# Reshaping an antibody interface against a phage protein

A phenylalanine closes the sequence of this target, a phage protein or one domain of it. The residue lay at the edge of a largely helical, tyrosine-rich site, and the binder facing that site was an antibody Fv.

Target sequence: MSKRTDNFIYFCKYYFSDYLPSLGIEVLNHNETSHGTMEGVKTYYIANILYEGQELTITIDLEEFNNATSMHNMLEIVNKHTYNCMFMYDMDTHSTKDIDDFFKLMYF

Starting Fv: VH: QVQLQQPGAEVVKPGASVRLSCKASGYSFRFYLMNWVKQRPGQGLEWIGNIVPRNGHTNHNEKFKSKATLTADTSSSTAYMQLSSLTSDDSAVYYCARVYGLTYVLAYWGQGTTLTVSS VL: DVQMTQSPASLSVSVGETVTITCRASENIFEMLAWYQQKQGKSPQLLVYAADELAAGVPSRFSGSGSGTQYSLKINSLQSEDFGSYYCQHGFKLPLTFGSGTKLEIK

Predicted complex (target, then binder):
């Protein structure tokens, strides 16, 4: 594991332990997981949350952070996964106006 | 355009309670953290706490946990802060401030309510 | 809690000068730092977020920098409208805390 990979895992721990719960979103569990492939070690960060009574799974491939140049980039990546997970749920249950509002969250 | 409207002034007596309001417009009120910040005359900024309007979840600075009660009414896009057991130390300007996206950055501020606690 | 130590407390400077204000965090805040400007009698306004990103409409004479625990706000070629108070704020974890402020006055 590189120093950058360790920093990202630390950031994910903070995000799912402190940040997301501060929004009133219950995080049931979260962990990094790694396994070997023909291309090397592949590491994911996985979190299970409760959102509006539904259990949703956020999965982040650490390879997405290979090109992150700042902590701002890391926050954007993790927030995007959280928004996408909630967005998919909201598309199944909510109006087009709610979808537009989710896009505003991503860019404001 | 994002706007946060607060009453300009409130005058109250020691020992009373007051409910300060922050009416939001120009965005989807229920999705963004609404923060409250205190500034005593000629002094710096203190974070009081915030609320998630969608679900009513609150977080408080421990210093203000027994002083301030935060609520939000999504039907009127209005956040409220009730301050209890008022003393002269509570005389200050109180701001509401909305976050930038899913961060703790305070991108949009109300104009503030000046609270005067006077005998 | 993360503590923010801001310096200097005040500066007396002339239009056209370059000013640097610093903030130190008591622990790594991962560039989750914002700067606010507050003019006399007005609400604070966001200048910089994520340590070095200018908020919309902020003139390019403002710039933020830093990482880890050390951060700075720089104002090049100071203008008369830049006088007022400046605050840093970390956005890393709760509770949110501000620096004690820097009052920028006309010399």
């Amino acid at each position: 594991m590189s120093k950058r990979t360790d920093n990202f895992i630390y950031f994910c721990k903070y995000y799912f332990s402190d940040y997301l719960p501060s929004l009133g979103i219950e995080v049931l569990n979260h962990n990094e997981t790694s396994h070997g492939t023909m291309e090397g070690v592949k590491t994911y960060y996985i979190a299970n949350i409760l959102y509006e009574g539904q259990e949703l799974t956020i999965t982040i491939d650490l390879e997405e952070f290979n090109n992150a140049t700042s902590m701002h980039n890391m926050l954007e990546i993790v927030n995007k996964h959280t928004y996408n997970c909630m967005f998919m749920y909201d598309m199944d249950t909510h109006s087009t106006k709610d979808i537009d509002d989710f896009f505003k969250l991503m860019y404001f | 355009q994002v706007q946060l409207q607060q009453p300009g002034a409130e005058v109250v007596k020691p020992g009373a309670s007051v409910r300060l309001s922050c009416k939001a417009s120009g965005y989807s009120f229920r999705f963004y953290l609404m923060n409250w910040v205190k500034q005593r005359p000629g002094q710096g900024l203190e974070w009081i706490g915030n609320i998630v309007p969608r679900n009513g979840h609150t977080n408080h600075n421990e210093k203000f946990k027994s002083k301030a009660t935060l609520t939000a009414d999504t039907s009127s896009s209005t956040a409220y802060m009730q301050l209890s057991s008022l003393t002269s130390d509570d005389s200050a300007v109180y701001y509401c401030a909305r976050v930038y996206g899913l961060t703790y950055v305070l991108a949009y501020w109300g104009q503030g309510t000046t609270l005067t606690v006077s005998s | 809690d993360v503590q923010m130590t801001q310096s200097p407390a005040s500066l007396s400077v002339s239009v056209g000068e370059t000013v640097t204000i610093t903030c130190r965090a008591s622990e790594n805040i991962f560039e989750m730092l914002a700067w606010y400007q507050q003019k006399q009698g007005k609400s604070p306004q966001l200048l910089v977020y994520a340590a070095d990103e200018l908020a919309a409409g902020v003139p390019s004479r403002f710039s933020g920098s830093g990482s880890g625990t050390q951060y700075s706000l720089k104002i090049n070629s100071l203008q008369s409208e830049d006088f007022g108070s400046y605050y840093c704020q970390h956005g890393f974890k709760l509770p949110l805390t501000f620096g004690s402020g820097t009052k920028l006055e006309i010399k």

All structures were modelled, and every statement about binding is a prediction from those models, not a measurement. The prefixes H: and L: mark the binder's heavy and light chains, and residues without a prefix belong to the target. Numbering is sequential along each chain. Each variant was made from the best design so far and compared with it.

## 1. H:S28H/L:F30W

H:Ser28 in CDR-H1 hydrogen-bonded to Asp101, and L:Phe30 in CDR-L1 lay against Tyr10 and Met71. With both replaced, predicted binding was stronger, and the pair was carried forward.

The histidine traded Asp101 for contact with Lys104. The tryptophan kept both of the phenylalanine's partners, reached Asn7 and hydrogen-bonded to Tyr10. A larger ring with its own donor plausibly suited this patch, though the two changes were not separated.

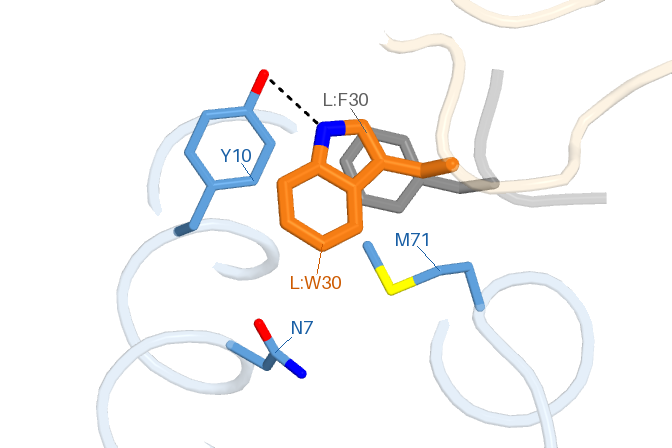
L:F30W beside Asn7, Tyr10 and Met71, with the old side chain gray, the new one orange and target residues blue. Here and below, any dashes link polar atoms that lie close in one sampled model; the text goes by what most predictions agree on, which may be fewer bonds.

## 2. L:W30M

L:Trp30, which touched Asn7, Tyr10 and Met71, became methionine. The variant ranked lower.

Methionine still met Tyr10 and Met71 but lost Asn7 and the hydrogen bond. A flexible hydrophobic chain was apparently a poor substitute for the broad indole ring.

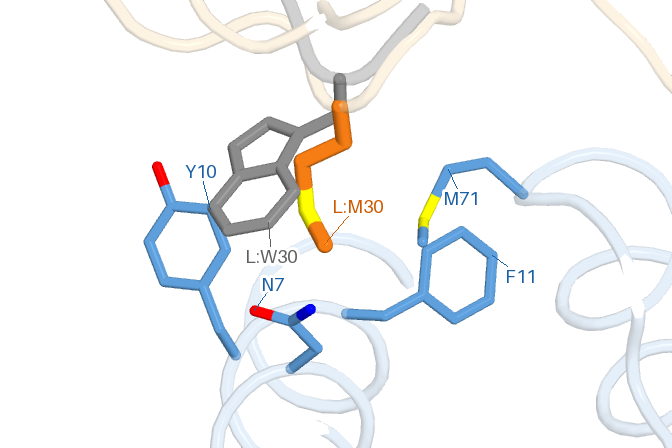
L:W30M with Asn7, Tyr10, Phe11 and Met71.

## 3. H:R54K

H:Arg54 in CDR-H2 only grazed Tyr51. Swapping it for lysine left predicted binding essentially unchanged, and arginine stayed.

Lysine made the same faint contact. In this pose, there seemed to be little to distinguish the two positive side chains.

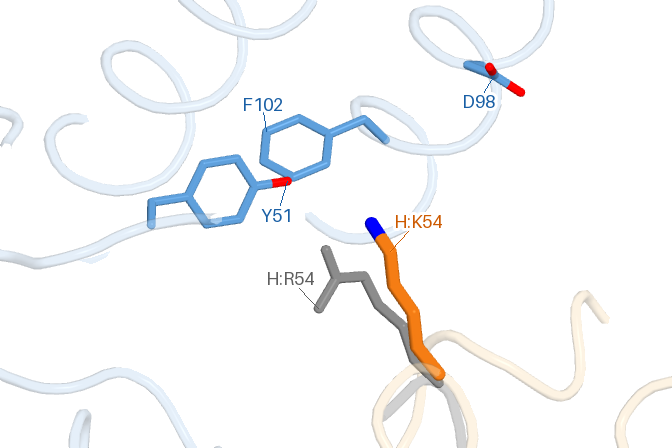
H:R54K with Tyr51, Asp98 and Phe102.

## 4. H:F31H

H:Phe31 in CDR-H1 rested against Asp101 and Leu105. The histidine variant ranked about level and was not kept.

Histidine found no lasting partner, and the salt bridge from H:Arg30 to Asp98 disappeared. That these losses cost so little suggested this edge of the interface contributed weakly.

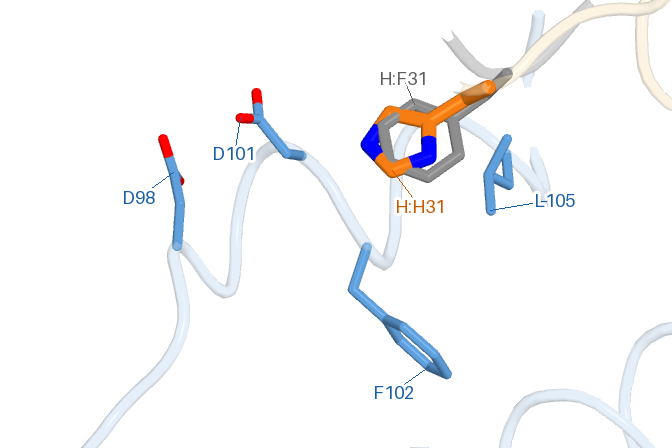
H:F31H with Asp98, Asp101, Phe102 and Leu105.

## 5. H:T103A/L:F92Q

H:Thr103 in CDR-H3 touched Leu75. L:Phe92 in CDR-L3 lay against Tyr10 and Tyr14, with a backbone hydrogen bond to the latter. Predicted binding of the double variant was far weaker.

Alanine contacted Tyr19 instead of Leu75, and H:Leu102 lost its backbone hydrogen bond to Tyr19. Glutamine kept the backbone bond to Tyr14 but packed against neither tyrosine. Removing a ring from this aromatic patch was a plausible cost, but either change could have contributed.

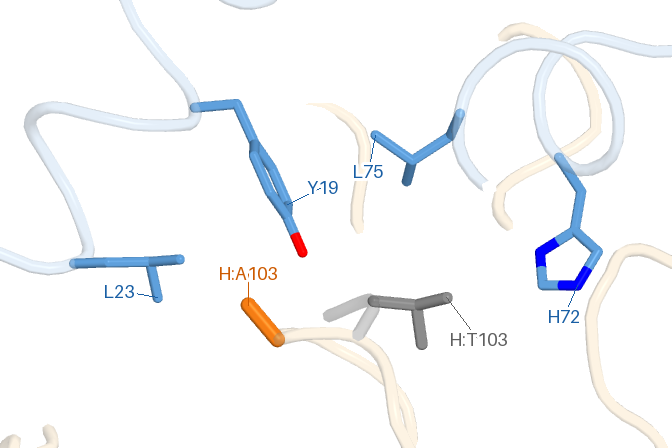
H:T103A with Tyr19, Leu23, His72 and Leu75.

## 6. H:T103S

H:Thr103, still against Leu75, was trimmed to serine. The ranking hardly moved, so threonine remained.

Serine only brushed Tyr19 and Leu75, suggesting that threonine's methyl group was dispensable. This cast some suspicion on L:F92Q in variant 5, although alanine, unlike serine, also removed the hydroxyl.

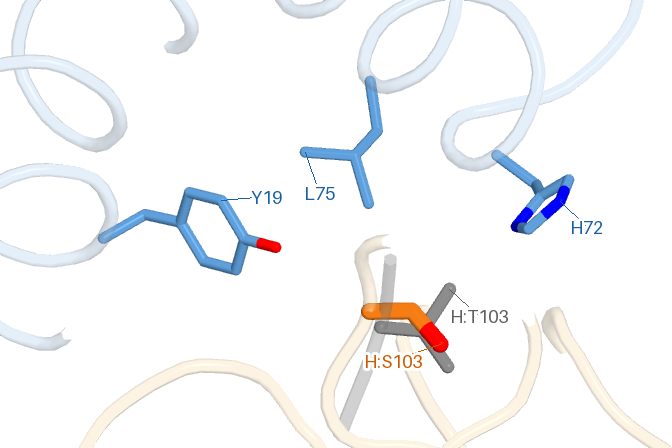
H:T103S with Tyr19, His72 and Leu75.

## 7. H:Y104H

H:Tyr104 in CDR-H3 leaned on Tyr19 and hydrogen-bonded to Ser22. With histidine there, predicted binding was far stronger, and this became the best design so far.

The binder shifted on the target. Histidine hydrogen-bonded to both the side chain and backbone of Ser22 and nestled against Ser22 and Leu23. H:Leu102 gained Leu23, H:Tyr100 gained Phe108, and H:Arg30 switched its salt bridge from Asp98 to Glu52. The smaller polar ring probably allowed a closer fit at this helix end, with the benefit spread across the new pose.

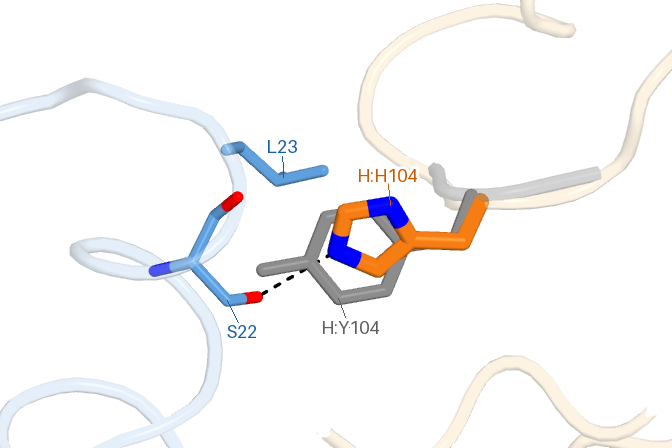
H:Y104H with Ser22 and Leu23, the old binder overlaid on the new pose.

## 8. H:T103I

H:Thr103 now made only glancing contact with Tyr19, Leu23 and Asn79. Isoleucine in its place ranked lower.

It reached Leu75, but L:Trp30 lost its packing against Tyr10. Since serine had been tolerated in the earlier pose, this position appeared to prefer a small polar residue to added hydrophobic bulk.

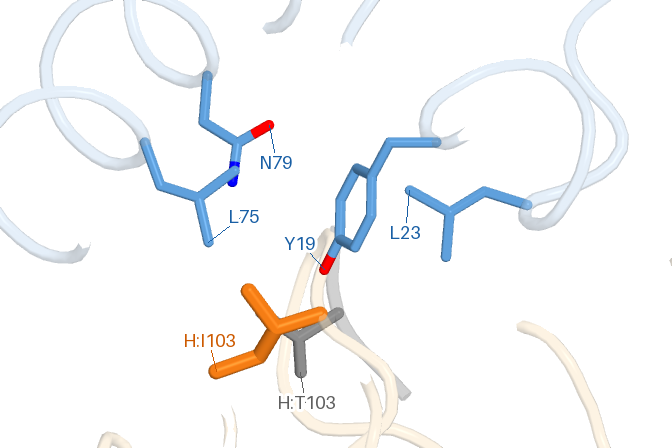
H:T103I with Tyr19, Leu23, Leu75 and Asn79.

## 9. L:G91N

L:Gly91 in CDR-L3 was just within reach of Tyr19. Asparagine made no appreciable difference to predicted binding and was set aside.

Its contact with Tyr19 was equally slight. H:Asn59 gained a hydrogen bond to the Ser22 backbone, without evident benefit.

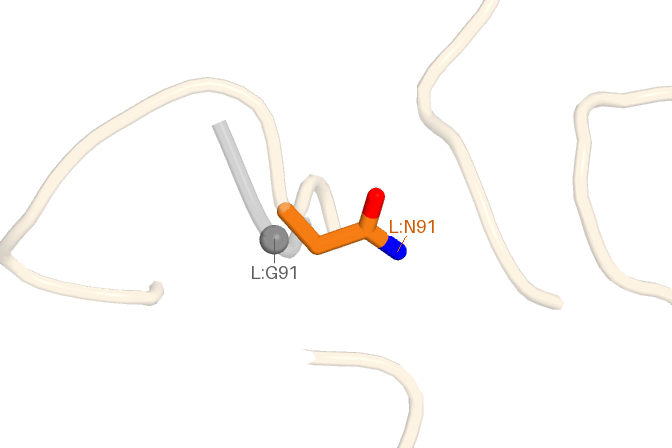
L:G91N, with no target residue close enough to be drawn.

## 10. H:L33Y/H:R98N

H:Leu33 in CDR-H1 sat against Leu23, while H:Arg98 at the base of CDR-H3 hydrogen-bonded to the Phe108 backbone. This variant ranked far lower.

Tyrosine retained Leu23, but asparagine had no stable target contact. It was probably too short to replace arginine's reach to the chain end. A poor fit of the bulkier tyrosine could not be excluded.

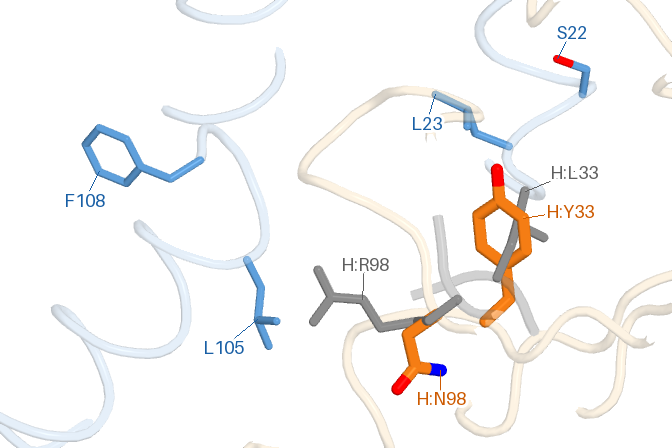
H:L33Y/H:R98N with Ser22, Leu23, Leu105 and Phe108.

## 11. H:H28S/H:G101F/L:G91N

All three old residues made marginal contacts: H:His28 with Asp98 and Asp101, H:Gly101 in CDR-H3 with Tyr83 and Phe108, and L:Gly91 with Tyr19. Predicted binding grew stronger, and all three changes were kept, restoring the original serine at H:28.

Phenylalanine settled against Tyr83, Met86 and Met106 and formed a backbone-to-backbone hydrogen bond with Met106. Serine merely skimmed Thr93, and asparagine had no persistent partner. Elsewhere, H:Asn55 and H:Asn59 bonded to the backbones of Gly24 and Ser22, and H:Tyr108 met Phe108. Filling a hydrophobic patch that glycine left open was the likeliest explanation, though H:G101F was never tested alone.

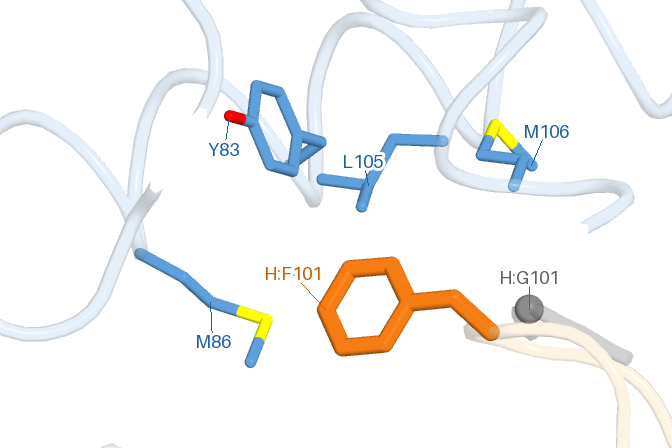
H:G101F with Tyr83, Met86, Leu105 and Met106.

## 12. H:L102F

H:Leu102 in CDR-H3 fitted among Leu23, Asn79, Thr82 and Tyr83, with its backbone hydrogen-bonded to Tyr19 and Asn79. Enlarging it to phenylalanine weakened predicted binding.

The ring kept the backbone bonds and reached Ile25 and Met86, but gave up Tyr83. H:Phe101 lost Met86, and both H:Arg98 and H:Tyr108 let go of Phe108. Despite new contacts from H:Phe31 and H:Arg54, the extra bulk seemed to disturb the seating of the loop.

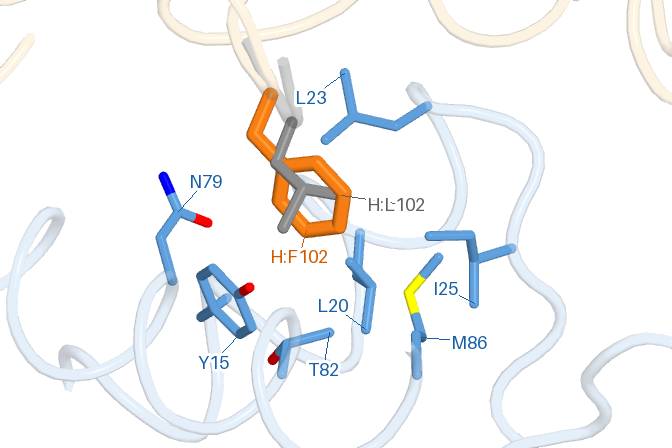
H:L102F with Leu23, Ile25, Asn79, Thr82 and Met86.

## 13. H:R30K/H:H57N/L:M32Y

H:Arg30 lay loosely near Asp90 and Thr93, H:His57 in CDR-H2 covered Gly24, and L:Met32 in CDR-L1 touched Tyr14 and Tyr19. Together, the replacements ranked far lower.

Lysine held no target contact, asparagine scarcely reached Gly24, and tyrosine kept Tyr14 but not Tyr19. The backbone-directed bonds of H:Asn55 and H:Asn59 also vanished. A looser hold around Tyr19 to Gly24 may have been responsible, but no single change could be blamed.

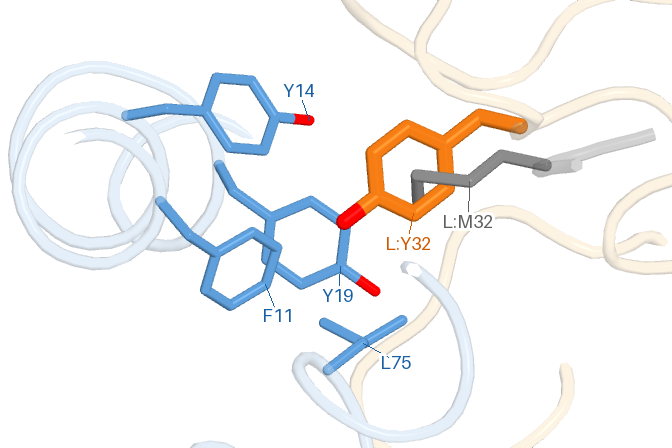
L:M32Y with Phe11, Tyr14, Tyr19 and Leu75.

## 14. H:R54M/H:L102Q/L:L94I

By now H:Arg54 formed a salt bridge with Glu52, lay against Tyr51 and hydrogen-bonded to the Gly24 backbone. H:Leu102 occupied its pocket between Leu23 and Tyr83, and L:Leu94 in CDR-L3 touched Ser22. Predicted binding was much weaker with the three changes.

The pose moved. Methionine lost all of arginine's contacts, and isoleucine nearly lost Ser22. Glutamine kept the backbone bonds and met Asn79, Tyr83 and Leu105, but left Leu23 and Thr82. A polar amide probably suited this largely hydrophobic pocket poorly, though its share of the loss was unknown.

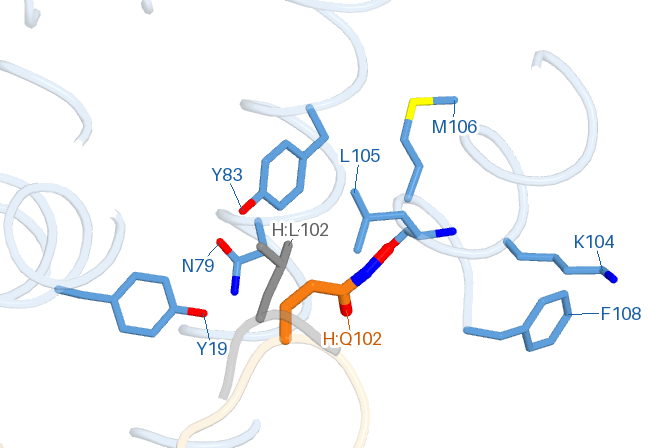
H:L102Q with Tyr19, Asn79, Tyr83 and Leu105, the old binder overlaid on the new pose.

## 15. H:Y100R

H:Tyr100 in CDR-H3 rested on Met106 and Tyr107. Arginine there ranked about the same and was not adopted.

It made no steady contact, while H:Phe101 lost Met86 and H:Tyr108 lost Phe108. The contacts did not explain the tie, which suggested that this tyrosine was not essential.

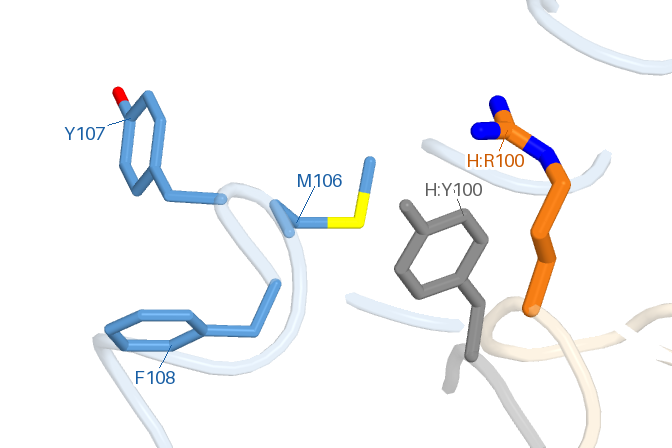
H:Y100R with Met106, Tyr107 and Phe108.

## 16. H:R30N/H:N55Y/H:Y100V

H:Arg30 was on the fringe near Asp90 and Thr93, H:Asn55 in CDR-H2 bonded to the Gly24 backbone, and H:Tyr100 touched Met106 and Tyr107. The combination gave weaker predicted binding.

The new asparagine found no partner, and valine touched Tyr107 and Phe108. H:Tyr55 hydrogen-bonded to Glu52 instead of Gly24, while H:Arg54 lost Tyr51 and H:His57 lost Gly24. Disruption of CDR-H2 was one possible cause, which new CDR-H1 contacts with Met106 did not offset.

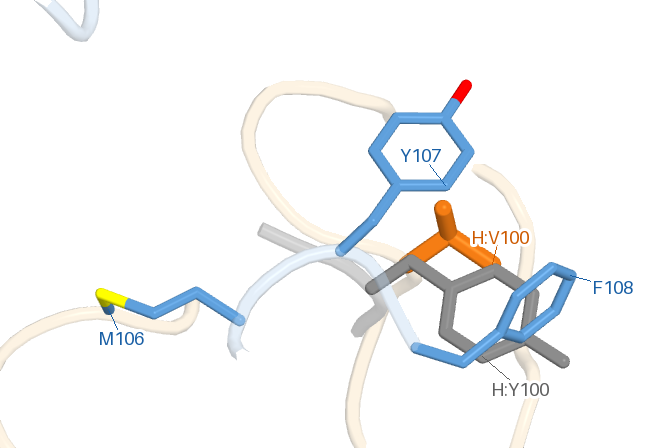
H:Y100V, one of this variant's changes, with Met106, Tyr107 and Phe108.

## 17. H:Y100V/L:E31I/L:Y49Q

H:Tyr100 touched Met106 and Tyr107, the framework residue L:Tyr49 also met Tyr107, and L:Glu31 in CDR-L1 grazed Met71. The variant ranked below the best design so far.

Isoleucine gained His72, but neither valine nor glutamine held the target. H:Arg98 and H:Tyr108 lost Phe108, and L:Glu53 came close to the like-charged Glu76. Releasing the target's tail and adding repulsion may both have mattered.

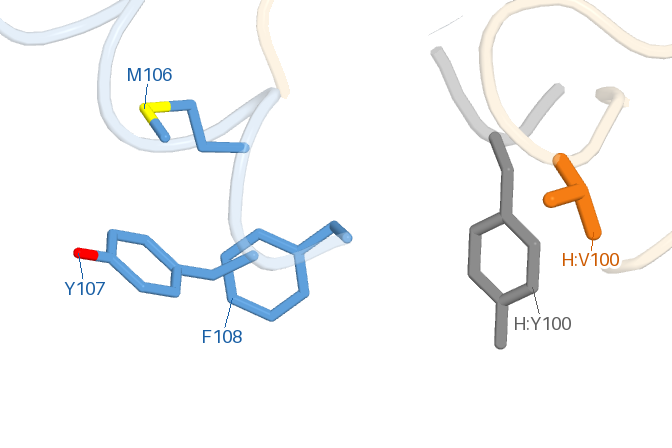
H:Y100V with Met106, Tyr107 and Phe108.

## 18. H:R54M

H:Arg54, engaged with Gly24, Tyr51 and Glu52, was changed to methionine on its own. Predicted binding was weaker.

Methionine made no lasting contact, H:Asn55 lost its bond to Gly24, and H:Phe101 lost Met86. A side chain without charge or donors could not replace arginine's polar links, which likely explained part of the loss in variant 14. The tolerance of lysine in variant 3 was consistent, since it kept the charge and came before those links formed.

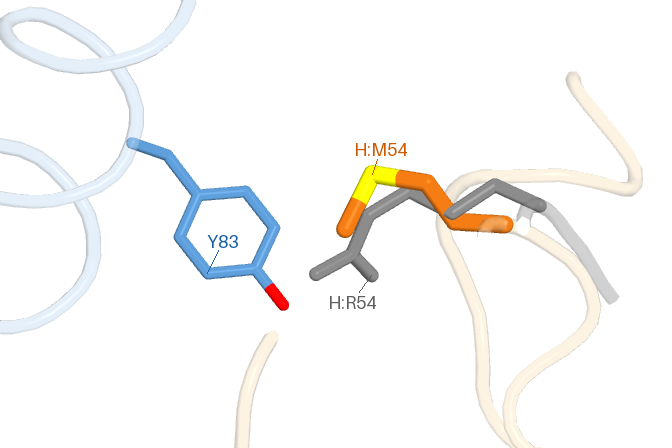
H:R54M with Tyr83, the old binder overlaid on the new pose.

## The best design and what the target wants

Variant 11 was the best overall. It differed from the start by H:G101F/H:Y104H/L:F30W/L:G91N, ranked far higher, and had a confidently predicted interface.

Final Fv: VH: QVQLQQPGAEVVKPGASVRLSCKASGYSFRFYLMNWVKQRPGQGLEWIGNIVPRNGHTNHNEKFKSKATLTADTSSSTAYMQLSSLTSDDSAVYYCARVYFLTHVLAYWGQGTTLTVSS VL: DVQMTQSPASLSVSVGETVTITCRASENIWEMLAWYQQKQGKSPQLLVYAADELAAGVPSRFSGSGSGTQYSLKINSLQSEDFGSYYCQHNFKLPLTFGSGTKLEIK

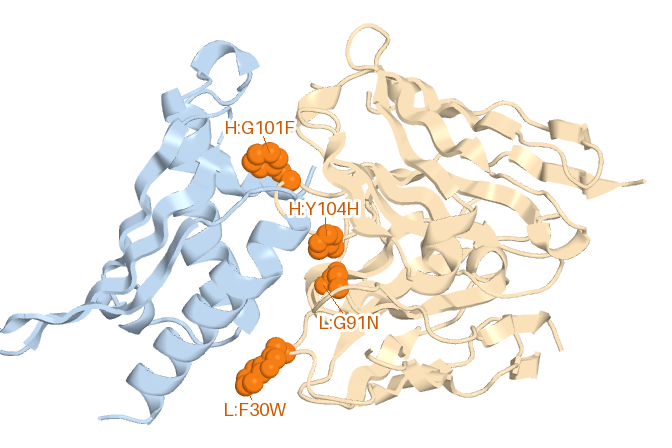
The whole final complex, with the target pale blue, the binder pale orange and side chains that differ from the start as orange spheres.

The predictions favored an interface centred on CDR-H3. Histidine at H:104, against Ser22 and Leu23, gave the clearest single gain. Leucine at H:102 suited the pocket lined by Leu23, Asn79, Thr82 and Tyr83, with a small polar residue beside it at H:103. Phenylalanine at H:101 covered Tyr83, Met86 and Met106, although its support came from a combined change.

Around this core, the models favored tryptophan at L:30 against Tyr10 and Met71, and arginine at H:54 facing Glu52. Less direct evidence supported keeping L:Phe92 and L:Met32 at Tyr14, H:Asn55 and H:His57 at Gly24, and H:Arg98 reaching the Phe108 backbone. H:31, H:100 and L:91 each tolerated a substitution.

The predictions disfavored extra bulk at H:102 or H:103, a flexible chain in place of the ring at L:30, and a nonpolar residue at H:54. New contacts were generally of little use when they came at the cost of those at Gly24, Tyr83 or Phe108.